Student: A tyrosine on one of the target's helices lies amid the binder's loops. What surrounds it?

Tutor: Mostly hydrophobic helix residues, with a strand and an acidic loop residue nearby. The target is a YbjN domain-containing protein from Chlorobium, and the binder is a nanobody. All structures and binding effects here are computed predictions, not measurements.

Student: The target sequence is: MRLAQLLEAFIEDIGWKDQLEIIEDEGISRLAVRLSVGNRSYRLMLEGYEMQHWLVLCLYAPFTVRASKFVDACMLFNFINSSYSYSGNISVADDGIICYKQIVDLDDTGAEIALIYNMLHAAVNMYERNADEIEDVAVNEARYEDVRKDIERKTDQSGLTENEG

The starting nanobody, numbered sequentially rather than by an antibody scheme, is: QVQLQESGGGLVQAGGSLRLSCAASGYTGGIAKIGWYRQAPGKEREFVAAILLGRITVYADSVKGRFTISRDNAKNTVYLQMNSLKPEDTAVYYCAALQLGREISRYWGQGTQVTVSS

Computed backbone of the complex, before any changes:
Amino acid sequence: MRLAQLLEAFIEDIGWKDQLEIIEDEGISRLAVRLSVGNRSYRLMLEGYEMQHWLVLCLYAPFTVRASKFVDACMLFNFINSSYSYSGNISVADDGIICYKQIVDLDDTGAEIALIYNMLHAAVNMYERNADEIEDVAVNEARYEDVRKDIERKTDQSGLTENEG
Amino acid sequence: QVQLQESGGGLVQAGGSLRLSCAASGYTGGIAKIGWYRQAPGKEREFVAAILLGRITVYADSVKGRFTISRDNAKNTVYLQMNSLKPEDTAVYYCAALQLGREISRYWGQGTQVTVSS
């Protein structure tokens, strides 16, 4: 199982080997661990789908979207996704679970653990930049419109080119 | 070539604290992981804590809440703050780094002894 071997190579030095699940009948390999970024703990899931040749990364936020906040959260996630700043996308499920997801189709190409680190880098960057605003909209009383202005202000102060362009 | 030098080990009473340091030199970037492993006599080396990509922290379950890993970029130094130490934390602690490039390179320090007395 090619993707199982890739995941094993990624975790070999960290001692996460006991957390790697291989579902041979389905051709799926799954790693689920917690990562700390700043003051928040995120749940990482990496999955290898051998039949589809997919490597899937999910990084779950440590909070959910309250029922009354779904519209604001969806608008914020669409704004973040449309900026082209990240290689994956953030979304919310019907139960309020927030996930940043990236799927890479590896078809005929080889993959090395550097790909996993690059995917993780993008996911962590998204949350590092936006987690305060995401939490304010999802859990607290902030409206999307006000939070959008804060994100735009950060981008302008950093000297980045227009994300909305 | 990356070189790693540990310091800060020693003898401490149970419930006490120590801070380990790992000074890194000779690298030009591309460090995907730097962190701490430990090996007690007669046991396999086990993961303790690491910083991935310069800012993602991961911890073994056995030390979570008691140990804190951090980095001082100005000094190229990684620290392991160990609080609420227990006799089972007694081990040689190794600093280790993973550098990504055309080939994957792994580096280990020489280790520093931590002994926690009852």

Each step mutates the incumbent, the best design so far. In brief, what is the predicted binding consequence of L53N, in CDR2?

Tutor: A large decline. Binder L53 rests against that tyrosine, Y117, and the target's L120 and H121. With asparagine, no reliable binding pose emerges. A polar amide probably suits this largely hydrophobic patch poorly.

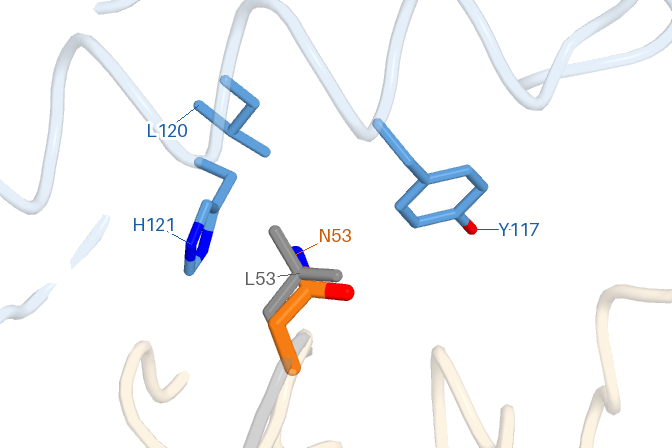
L53N overlaid on the earlier pose near target Y117, L120 and H121, with the old side chain gray, the new one orange and target residues blue. The close-ups each come from a single predicted structure, whose polar contacts are dashed; only those that persist from model to model count as bonds in the text.

Student: Does L52V, next door, give better predicted affinity than the incumbent has?

Tutor: No, far poorer. L52 only grazes target I14 and L120, yet the valine variant cannot be placed with confidence. Such light contacts hardly explain the loss; perhaps leucine helps shape CDR2.

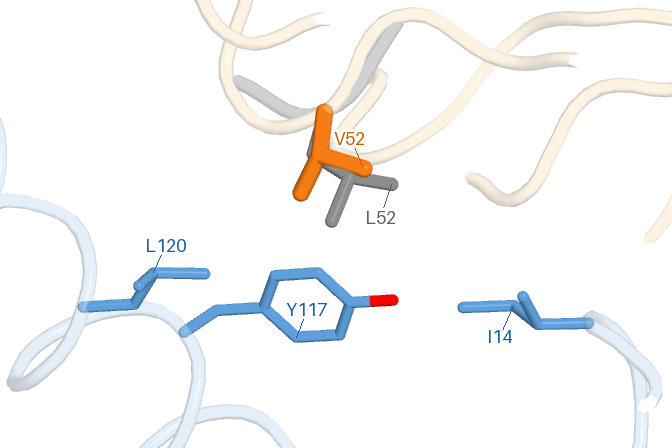
L52V overlaid on the earlier pose near target I14, Y117 and L120.

Student: Does K33E, in CDR1, make a better or a worse binder in the model?

Tutor: A worse one. K33 forms a salt bridge with target D13 and lies against I14. Glutamate leaves the pose uncertain, plausibly because it brings a negative charge up to that aspartate.

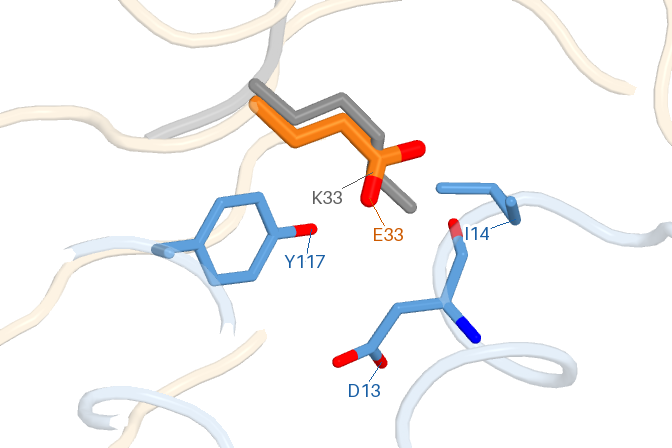
K33E with target D13, I14 and Y117.

Student: Is V58Y/L100W predicted to strengthen or weaken binding?

Tutor: To weaken it greatly. In CDR2, V58 touches target W16, while L100 in CDR3 meets A114 and Y117. The double mutant has no dependable pose. The larger rings may crowd the interface, but neither can be blamed individually.

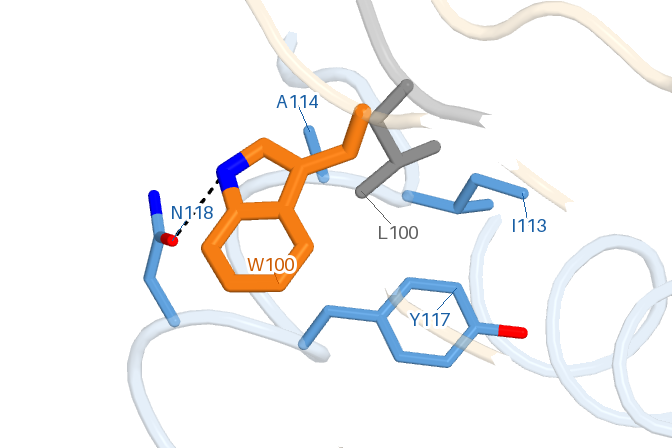
L100W with target I113, A114, Y117 and N118.

Student: If we make R55L in CDR2, do we lose affinity?

Tutor: Yes, predicted affinity falls sharply. R55 hydrogen-bonds to target H121 and N125, leans on V124 and forms a salt bridge with E128. Leucine can supply neither the hydrogen bonds nor the charge, which may be why no convincing pose appears.

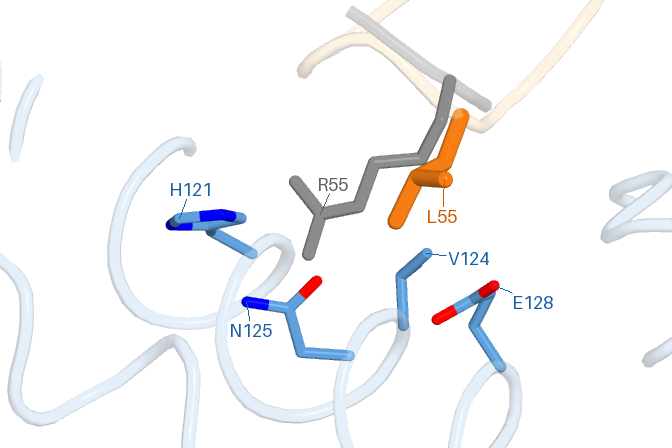
R55L with target H121, V124, N125 and E128.

Student: And the expected effect on binding of R55Q?

Tutor: A steep decline, again without a trustworthy pose. Glutamine can hydrogen-bond, but it is shorter than arginine and neutral. Polarity alone seems insufficient opposite target E128.

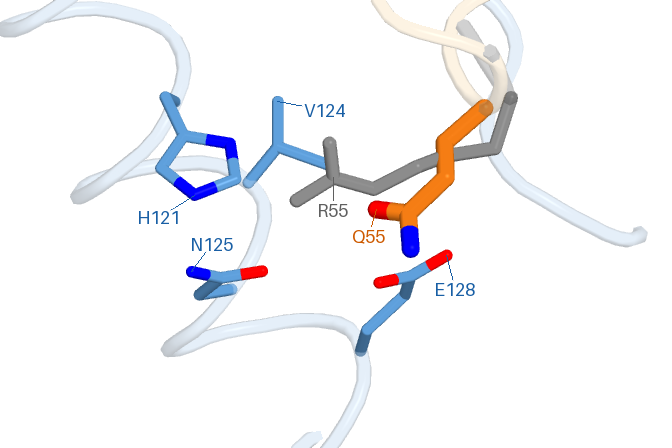
R55Q overlaid on the earlier pose near target H121, V124, N125 and E128.

Student: Does T57R, also in CDR2, beat the incumbent's affinity?

Tutor: Yes, predicted affinity is far better. T57 pairs backbone to backbone with S36 on the target's strand and makes a further hydrogen bond to that residue's backbone. Arginine keeps the pairing, lies against S36 and hydrogen-bonds to the backbone of G38 instead. Its longer reach likely secures more of the strand's edge. The T57R design becomes the incumbent.

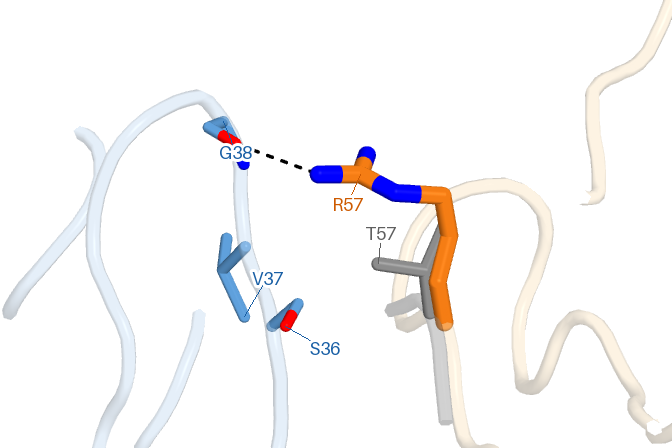
T57R with target S36, V37 and G38.

Student: Is the binder better or worse with S105R, in CDR3?

Tutor: Neither; predicted binding stays comparable. Neither serine nor arginine makes lasting contact with the target here, so the added charge apparently finds no partner. The incumbent keeps S105.

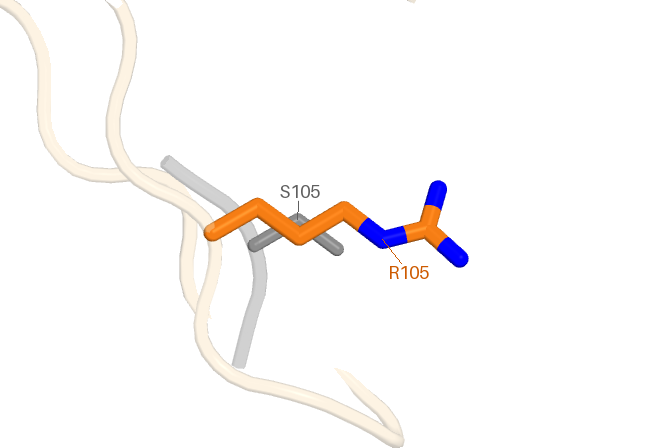
S105R, with no target residue close enough to be drawn.

Student: Should G29D/Y59F, in CDR1 and CDR2, strengthen or weaken binding?

Tutor: It is predicted to strengthen it. Neither position touches the target consistently, before or after. Elsewhere, binder K33 shifts its packing from target I14 to D13. The contacts do not explain the gain, and neither mutation can take the credit alone. Both join T57R in the incumbent.

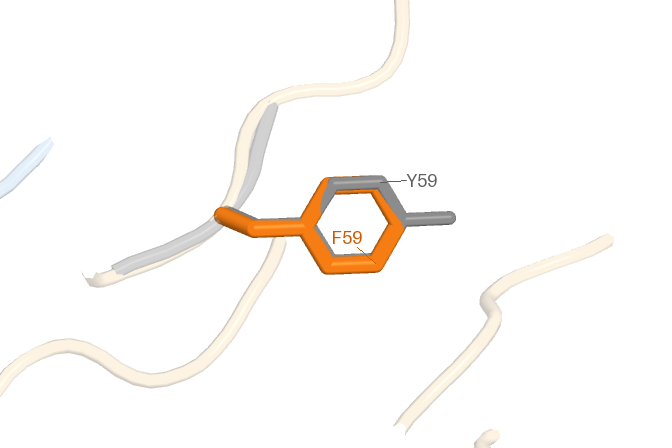
Y59F, with no target residue close enough to be drawn.

Student: Do we lose affinity with L52F?

Tutor: Yes, the predicted loss is large. In this incumbent, L52 nestles against target I14 and Y117, and phenylalanine leaves the complex without a reliable pose. Since the smaller valine also fares badly, the position seems to need leucine's size and shape, beyond simple hydrophobicity.

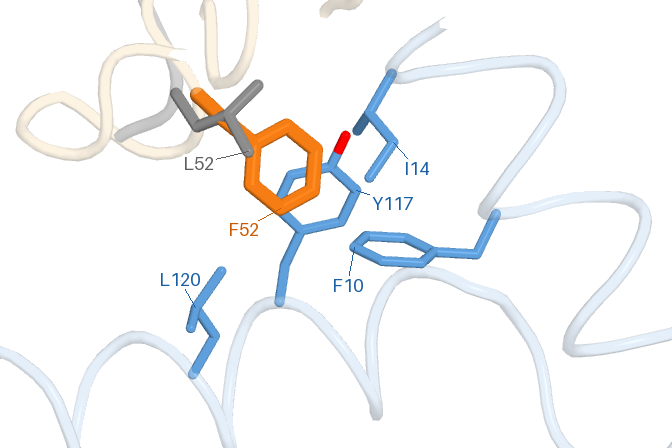
L52F overlaid on the earlier pose near target F10, I14, Y117 and L120.

Student: How would you sum up the modelled effect of L53G on binding?

Tutor: A severe decline. L53 now covers target Y117 and H121; glycine has no side chain to do so, and the pose is unresolved. Together with asparagine, this suggests the patch wants nonpolar bulk.

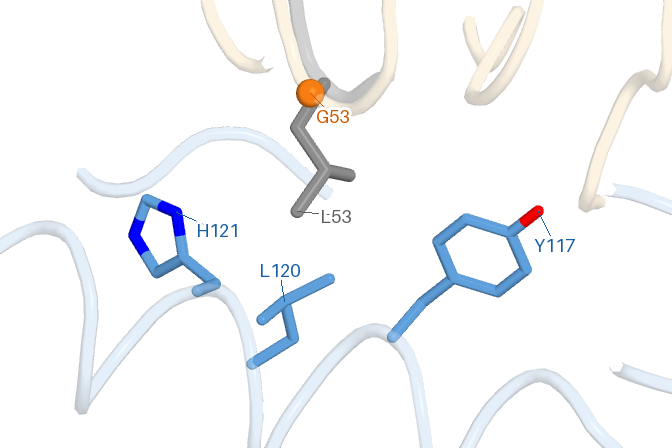
L53G overlaid on the earlier pose near target Y117, L120 and H121.

Student: Does L100N improve on the incumbent's affinity?

Tutor: No, predicted affinity is poorer. L100 spans target I113, A114 and Y117, whereas asparagine keeps only A114. Binder L98 also loses touch with Y117. The polar side chain appears to loosen CDR3's hydrophobic hold on the helix.

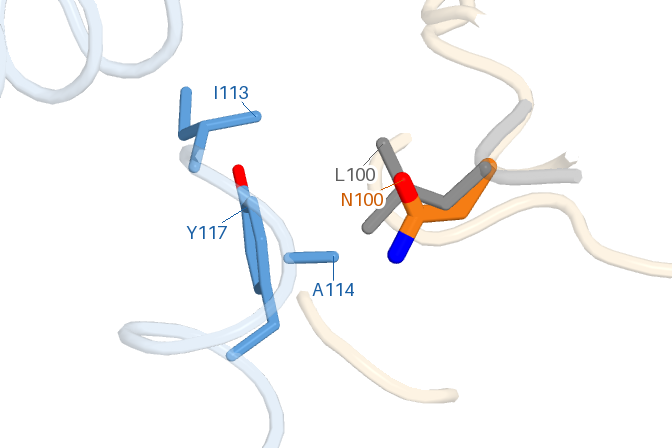
L100N with target I113, A114 and Y117.

Student: Does I104S, further along CDR3, make a better or a worse binder?

Tutor: A worse binder, by prediction. I104 sits against target I113, which serine scarcely reaches. Binder V58 picks up target L35, but that apparently does not make up for the lost hydrophobic contact.

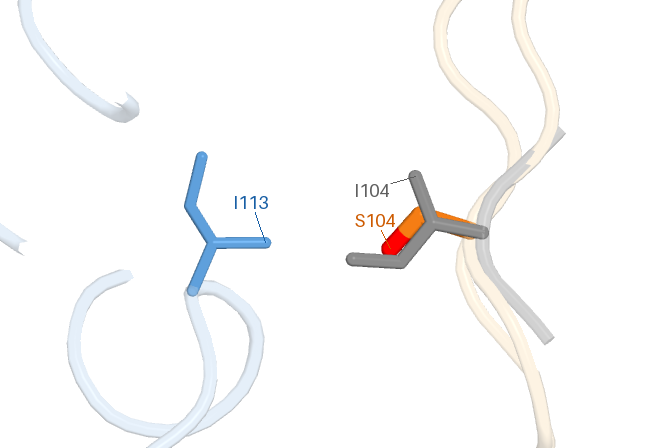
I104S with target I113.

Student: Is K33L expected to strengthen or weaken binding?

Tutor: To strengthen it. In the incumbent, K33 touches target D13 and hydrogen-bonds to its backbone. Leucine gives up that bond but fits against both D13 and I14. A positive charge therefore seems dispensable here, with nonpolar packing favored and glutamate's negative charge unwelcome. K33L is carried forward.

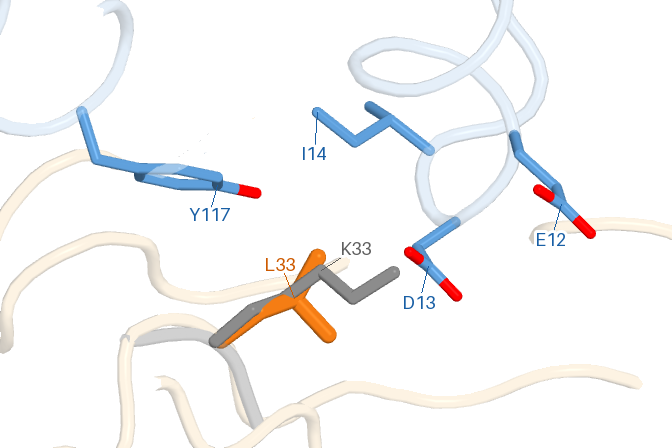
K33L with target E12, D13, I14 and Y117.

Student: If we make A32F/R55M, in CDR1 and CDR2, does affinity drop?

Tutor: Yes, predicted affinity drops steeply. F32 touches target Y117, as A32 does. M55 meets V124 but lacks arginine's hydrogen bond to H121 and salt bridge with E128. Binder L52 and L98 both leave Y117, though L52 gains I14, and L33 loses D13. The mutations cannot be separated, but the result fits the other replacements of R55. Neither is kept.

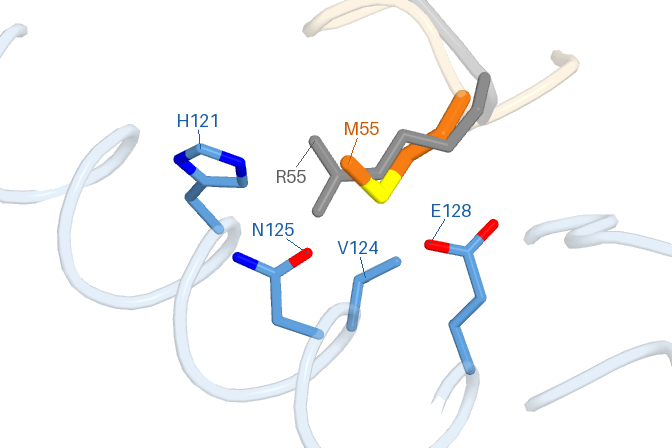
R55M with target H121, V124, N125 and E128.

Student: Which design comes out best overall?

Tutor: G29D/K33L/T57R/Y59F, which has a confidently modelled interface and is predicted to bind far better than the start. Its sequence is: QVQLQESGGGLVQAGGSLRLSCAASGYTDGIALIGWYRQAPGKEREFVAAILLGRIRVFADSVKGRFTISRDNAKNTVYLQMNSLKPEDTAVYYCAALQLGREISRYWGQGTQVTVSS

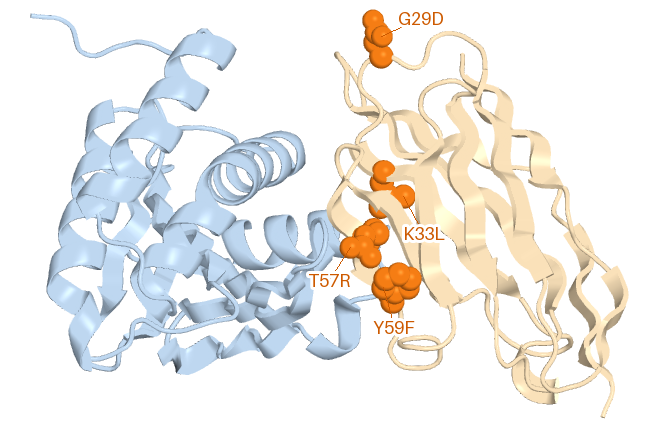
The whole final complex, with the target pale blue, the binder pale orange and side chains that differ from the start as orange spheres.

Student: So what does this target want from a binder?

Tutor: The predictions favor aliphatic side chains over the helix face around target Y117: binder L52, L53 and L100, with I104 covering target I113. They favor arginine at binder 55, opposite H121 and E128, and at 57, where it follows the strand from S36 to G38. Leucine suits binder 33, beside target D13 and I14. Framework Y37 and F47 also meet that target loop, and binder R106 pairs with E12 and D13, though these contacts are untested.

The predictions argue against resizing L52, putting small or polar residues at 53, 100 or 104, neutralizing R55, placing an acid at 33, or enlarging 58 and 100 together.